# Designing a minibinder against an AraC family transcriptional regulator

The target is an AraC family transcriptional regulator from Burkholderiaceae.

Target sequence: MPYLVRSASLTGYAEAARAGGLDPFRMLAEVGLPADSLSDVDLKIPADKVGRLLELSAQRSGIETFGLRMAETRRASNLGPLILLVRDEPTLRQALQAMARYGHLHNEAIFLHVEEEDGIAVIRDEVLASDVGSLKQATELVVGVLFRLLRFFLGDDWHPKTVLFAHAAPKDRSVHARVFGSNVEFGHAFSGIVCNASDLDLPLPSADPVMARYVRRYLNDLDPEGGKRMSDEVRQMVIMLLPSGRATVDHIARHLGVNRRTIHRHLTQEGTTFSSILDAVRSELAVRYLDQGERQCAEISGFLGFSEPSAFTRWFRGTFGCSPTQFKVSKASAFDKGMISRSHAGDQKKKTRRSRLS

Starting binder: MDLEEFEKFLELLMEHVEEDLEQKFEEFLKSHGHDSDDDHEELKEELEEERKEFKSFLRYLLRIKEKRQKKKEEEE

All structures and binding outcomes here are computational estimates, and none has been measured.

## E50R + E53Q + L58A

Problem: How does E50R + E53Q + L58A, in the binder's second helix, affect binding?

Solution: It is predicted to weaken binding greatly, so the starting design remains the baseline. Binder E50 originally rests against target S77, while E53 and L58 only graze the target. The variant cannot be placed reliably, so contacts cannot explain the loss.

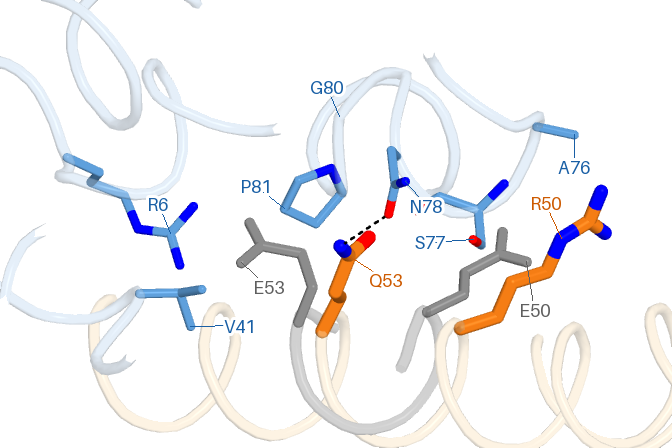
E53Q and E50R near target R6, S77 and P81, with old side chains gray, new ones orange and target residues blue. Throughout, dashed lines are the polar contacts of just the one model drawn; the discussion ignores those that don't recur across predictions.

## F54Y

Problem: What does adding a hydroxyl through F54Y, in helix 2, do?

Solution: The variant is more likely to bind, by the model, and becomes the baseline. The ring keeps target L84 and trades target I83 for S77, while binder L58 settles against L84. Tyrosine plausibly suits this border between hydrophobic and polar surface.

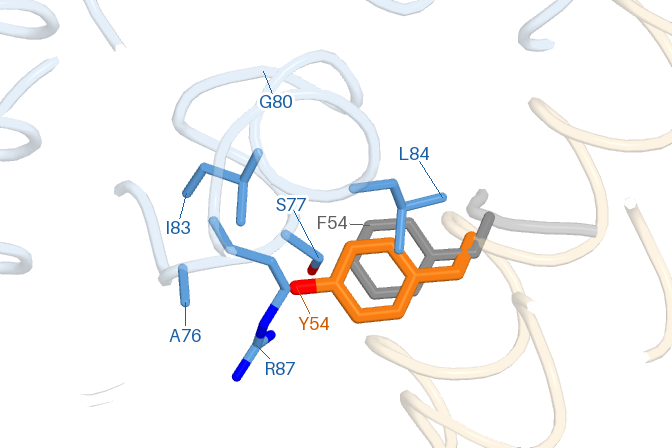
F54Y beside target S77, I83 and L84.

## Y60D

Problem: How does Y60D, swapping a ring for an acid in helix 2, fare?

Solution: Predicted binding is about the same, and Y60 stays. Tyrosine lies against target R6 and K44 and hydrogen-bonds to K44, whereas aspartate forms salt bridges with both. These may offset the lost packing and the loss of binder R63's bridge to target D42.

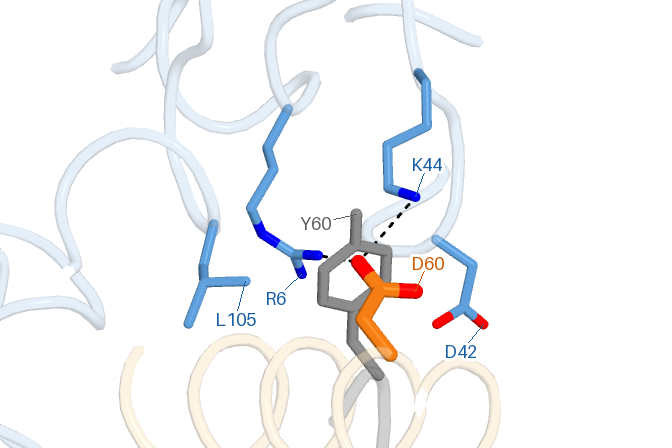
Y60D near target R6, D42 and K44.

## E49I + F57W + K65F

Problem: What follows from E49I + F57W + K65F in helix 2?

Solution: The set is predicted to weaken binding and is dropped. Binder position 49 remains peripheral, and W57 adds contacts with target L84, H106 and the P81 backbone. However, F65 cannot keep lysine's salt bridge to target D221, and binder F6, F9 and L13 lose packing. Local gains may come at the expense of helix 1.

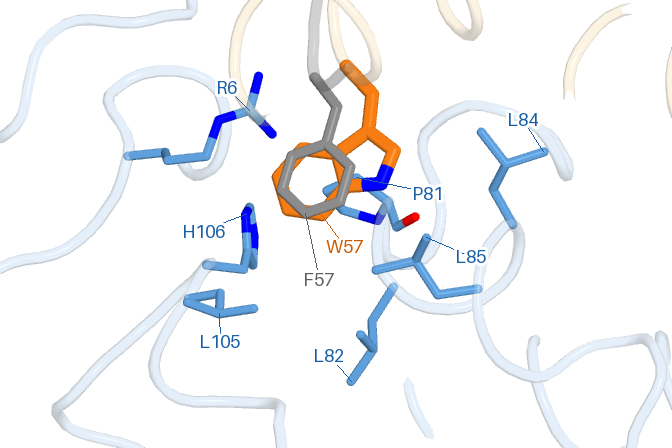
F57W among target P81, L84, L85 and H106.

## H16G + K65L + R68Y

Problem: How does the binder respond to H16G + K65L + R68Y?

Solution: By the model, it is far less likely to bind, so the baseline stands. Glycine removes the helix 1 histidine that touches target D88, D208 and M211, and may loosen the helix. In helix 2, L65 and Y68 give up salt bridges to target D221 and D223. Any of these losses could contribute.

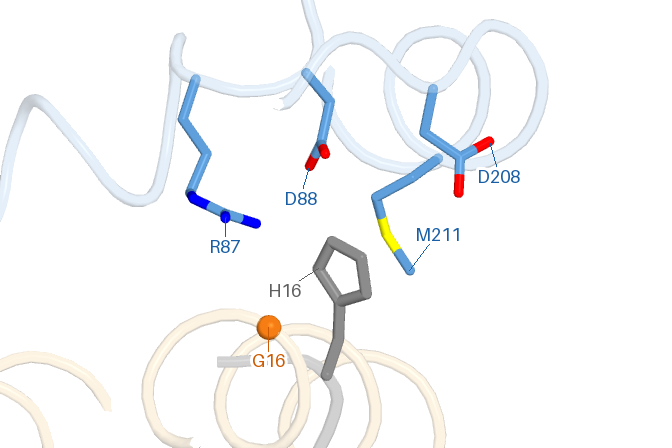
H16G near target R87, D88, D208 and M211.

## M1W + L13K + R68Y

Problem: What is the effect of M1W + L13K + R68Y?

Solution: Predicted binding weakens, and the mutations are discarded. At the binder's N-terminus, W1 keeps target Y218 but loses R217 and D221. Binder K13 pairs with target D88, which loses its hydrogen bond to binder H16. The salt bridges from binder positions 65 and 68 vanish again, suggesting that this acidic patch favors positive partners.

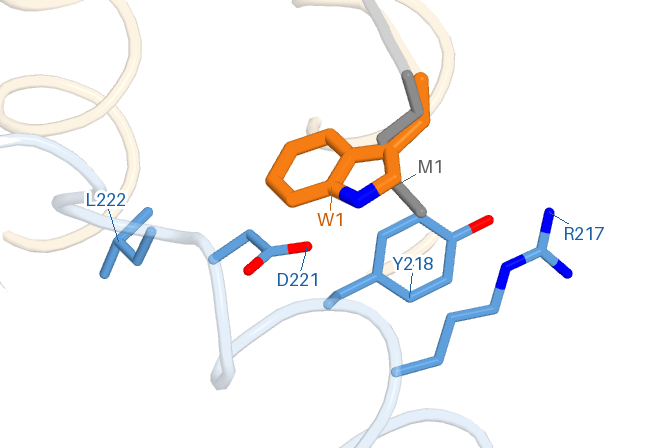
M1W beside target R217, Y218 and D221.

## K24E + E50T + E53Q

Problem: How does K24E + E50T + E53Q, spanning both helices, change binding?

Solution: It is predicted to strengthen binding and becomes the baseline. Binder K24 sits near the similarly charged target R87, whereas E24 hydrogen-bonds to target S77. Binder T50 adds a hydrogen bond to the S77 backbone, and Q53 trades a salt bridge with target R6 for packing against target A8 and V41. Reduced repulsion and new hydrogen bonds may both help, but no mutation is tested alone.

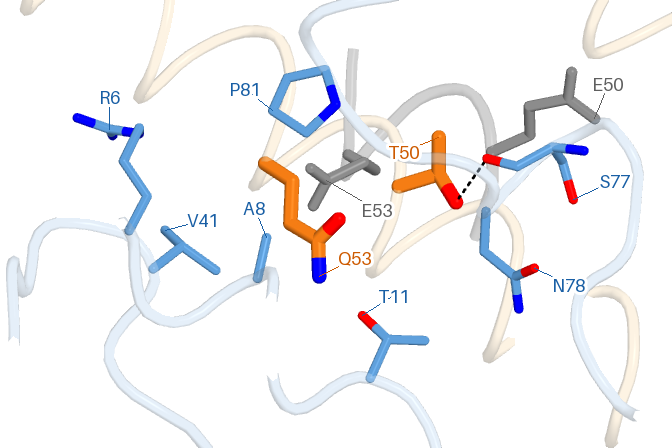
E53Q and E50T near target R6, A8, V41 and S77.

## L12F + H16R + S56A

Problem: What happens with L12F + H16R + S56A?

Solution: Modelled binding is essentially unchanged, so the baseline stays. Binder F12 touches target M211 as leucine does. R16 forms a salt bridge with target D88 but approaches the positive R87 next to it. A56 loses serine's side-chain hydrogen bonds while staying against target V41. Gains and losses seem to cancel.

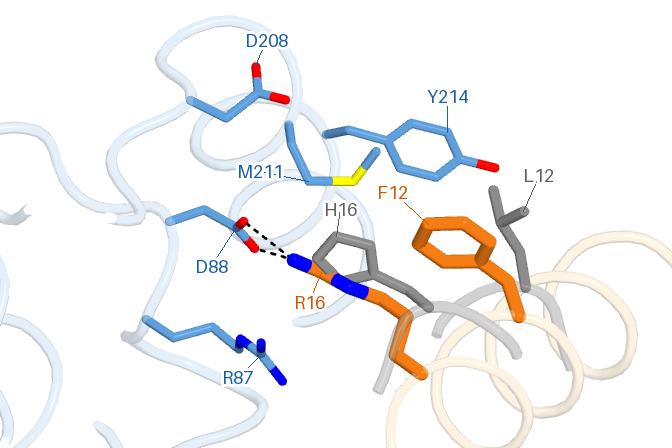
H16R and L12F near target R87, D88 and M211.

## K52R

Problem: What does K52R do in helix 2?

Solution: It leaves predicted binding about level and is not kept. Both long, positive side chains lie against target V41, and arginine finds no additional partner.

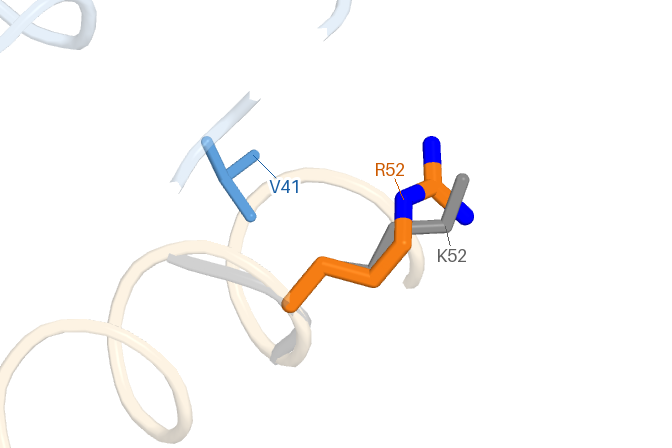
K52R beside target V41.

## E5Q + L43Y + E49R

Problem: How does E5Q + L43Y + E49R compare with the baseline?

Solution: It is about as likely to bind, by the model, and is set aside. Binder position 43 meets target R75 with either side chain, while positions 5 and 49 make little contact before or after.

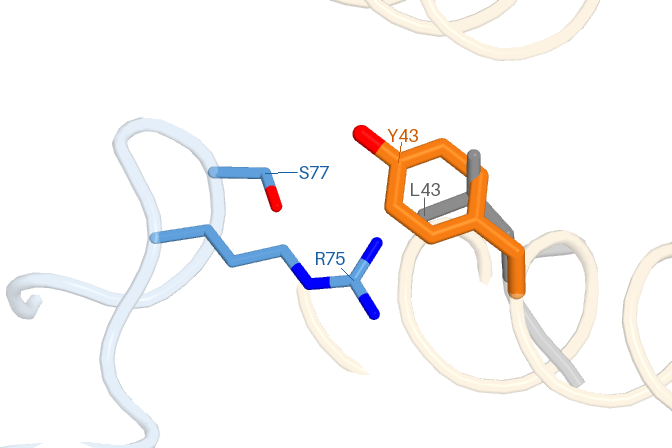
L43Y near target R75 and S77.

## M1S + H16R + S56A

Problem: What results from M1S + H16R + S56A?

Solution: This variant is predicted to strengthen binding, and all three mutations carry forward. Binder S1 releases target Y218 and D221, and binder E5 now lies against Y218. R16 again bridges to target D88, A56 stays on target V41, and binder T50 shifts from target S77 to N78. Since H16R + S56A is neutral alongside L12F, the difference may come from serine at 1 or from retaining L12.

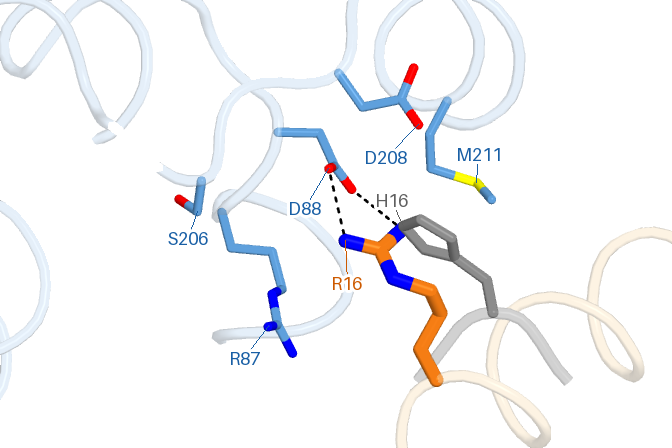
H16R near target R87, D88, D208 and M211.

## E49D

Problem: How does shortening a helix 2 acid through E49D affect binding?

Solution: The prediction hardly moves, and E49 stays. Glutamate only brushes target V41 and aspartate has no lasting contact, so little seems to be at stake.

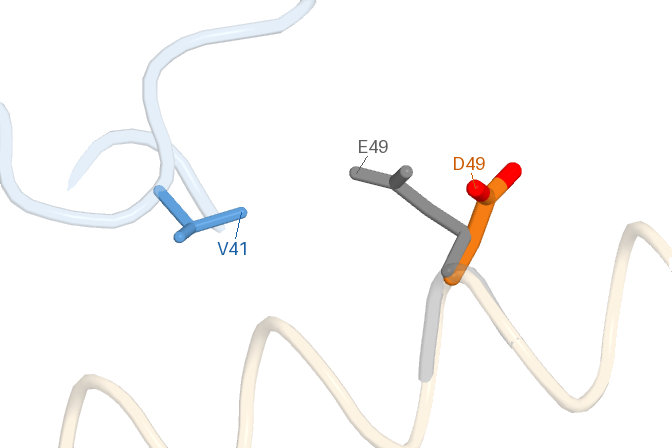
E49D near target V41.

## Y60D on the current baseline

Problem: What does Y60D do in this background?

Solution: Predicted binding is again similar, and tyrosine is retained. Aspartate forms salt bridges with target R6 and K44 but gives up target L105, apparently an even exchange of packing for charge pairing.

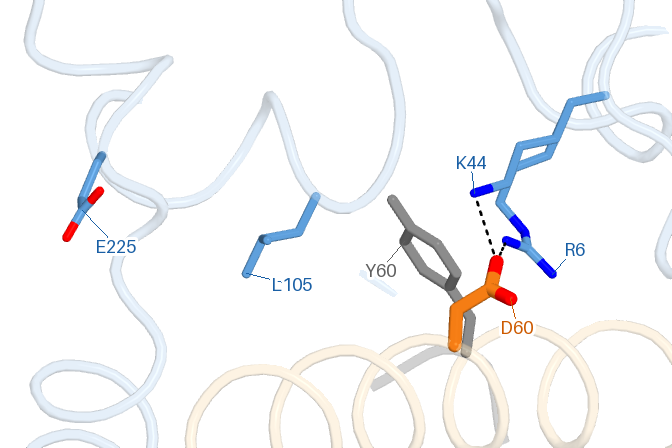
Y60D beside target R6, K44 and L105.

## F6L + Q53L + L61M

Problem: How does F6L + Q53L + L61M fare?

Solution: It is predicted to weaken binding sharply and is rejected. Binder L6 loses target L222, and M61 exchanges target L105 for L85 and Y218. L53 still meets target A8 but cannot make glutamine's hydrogen bonds to target T11 and N78. Leaving those polar groups unpaired may be costly, although this variant does not isolate Q53L.

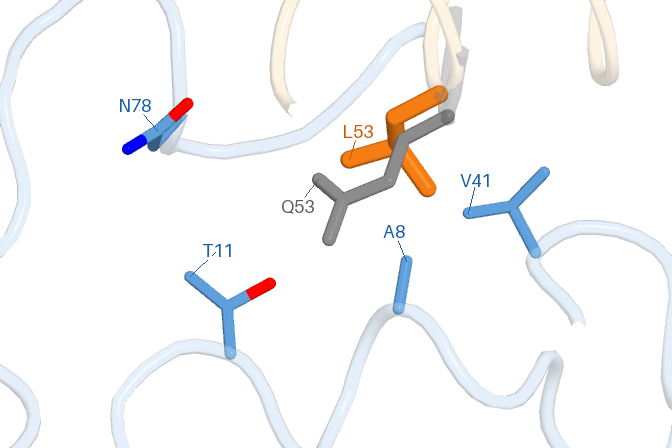
Q53L among target A8, T11, V41 and N78.

## S31K + E49F + Y60D

Problem: What is the outcome of S31K + E49F + Y60D?

Solution: Computed binding holds steady, and the baseline stands. Binder position 31 stays off the interface, F49 reaches target S39 and V41, and D60 repeats its salt bridges. Binder T50 and Q53 lose their hydrogen bonds to target N78, perhaps cancelling any gain.

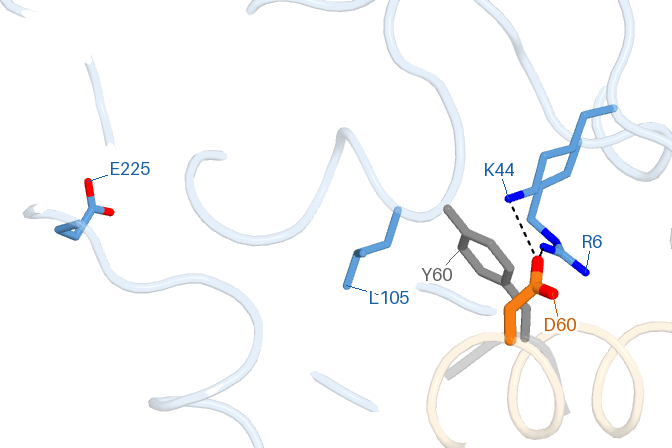
Y60D near target R6, K44, L105 and E225.

## F6L + L58V + Y60D

Problem: What does F6L + L58V + Y60D do to binding?

Solution: The model finds little difference, and nothing carries forward. Binder L6 keeps target Y218 without L222, V58 skims target L84 as leucine does, and D60 pairs with target R6 and K44. F6L is therefore tolerated in this combination.

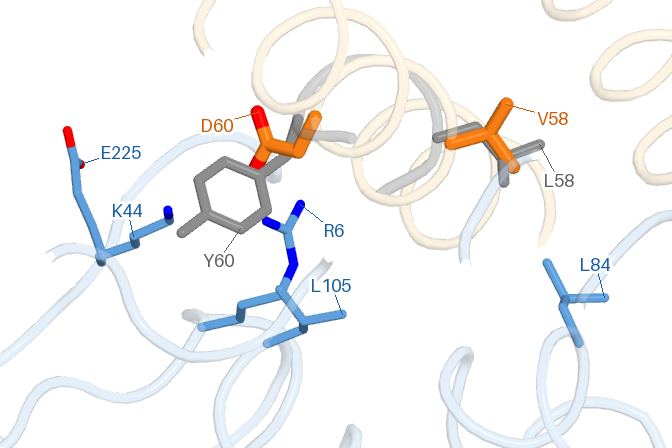
Y60D and L58V near target R6, K44 and L84.

## E5Q + Y60F + L61M

Problem: How does E5Q + Y60F + L61M affect binding?

Solution: Predicted binding is roughly unchanged, and the baseline stays. Binder Q5 loses a salt bridge to target R217 and F60 loses the hydrogen bond to target K44, but both keep their packing. M61 holds target L222 and trades L105 for L85. With L61M and F6L each tolerated in separate variants, Q53L is the likeliest cause of the sharp loss with F6L + Q53L + L61M, though a combined effect remains possible.

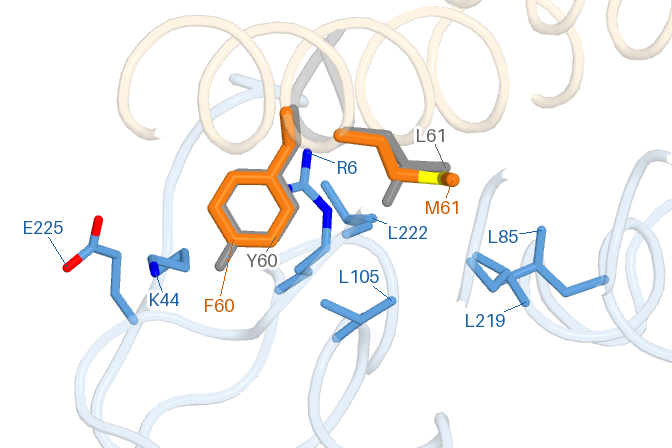
Y60F and L61M near target R6, K44, L85, L105 and L222.

## The best design

The best design carries M1S + H16R + K24E + E50T + E53Q + F54Y + S56A. By the model, it is far more likely to bind than the starting design, and its interface is predicted with confidence.

Final binder: SDLEEFEKFLELLMERVEEDLEQEFEEFLKSHGHDSDDDHEELKEELEETRKQYKAFLRYLLRIKEKRQKKKEEEE

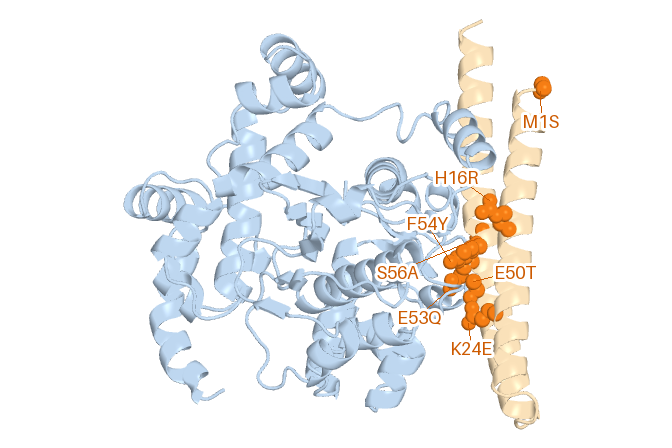
The final complex, with the target pale blue, the binder pale orange and mutated side chains as orange spheres.

## What this target wants from a binder

The predictions favor hydrophobic packing from both helices. Binder F6, F9 and L12 cover the target surface formed by M211, Y214, V215 and Y218, while F57, L61 and I64 cover that formed by P81, L85, L105 and L222. Tyrosine at binder position 54, the only improvement isolated to one mutation, packs against target L84 and, in the best design, hydrogen-bonds to the backbone of target S77, L79 and G80.

Around this core, the predictions favor matched polar groups: an acid at binder 24 near target R75 and S77, neutral hydrogen bonders at 50 and 53 for target N78 and T11, histidine or arginine at 16 for target D88, and positive side chains at 65 and 68 near target D221. Binder position 60 accepts an aromatic ring or aspartate, and the conservative changes at 49 and 52 matter little.

The changes to avoid, all inferred from combined mutations, are glycine at binder 16, leucine at 53, and uncharged, hydrophobic replacements at 65 or 68.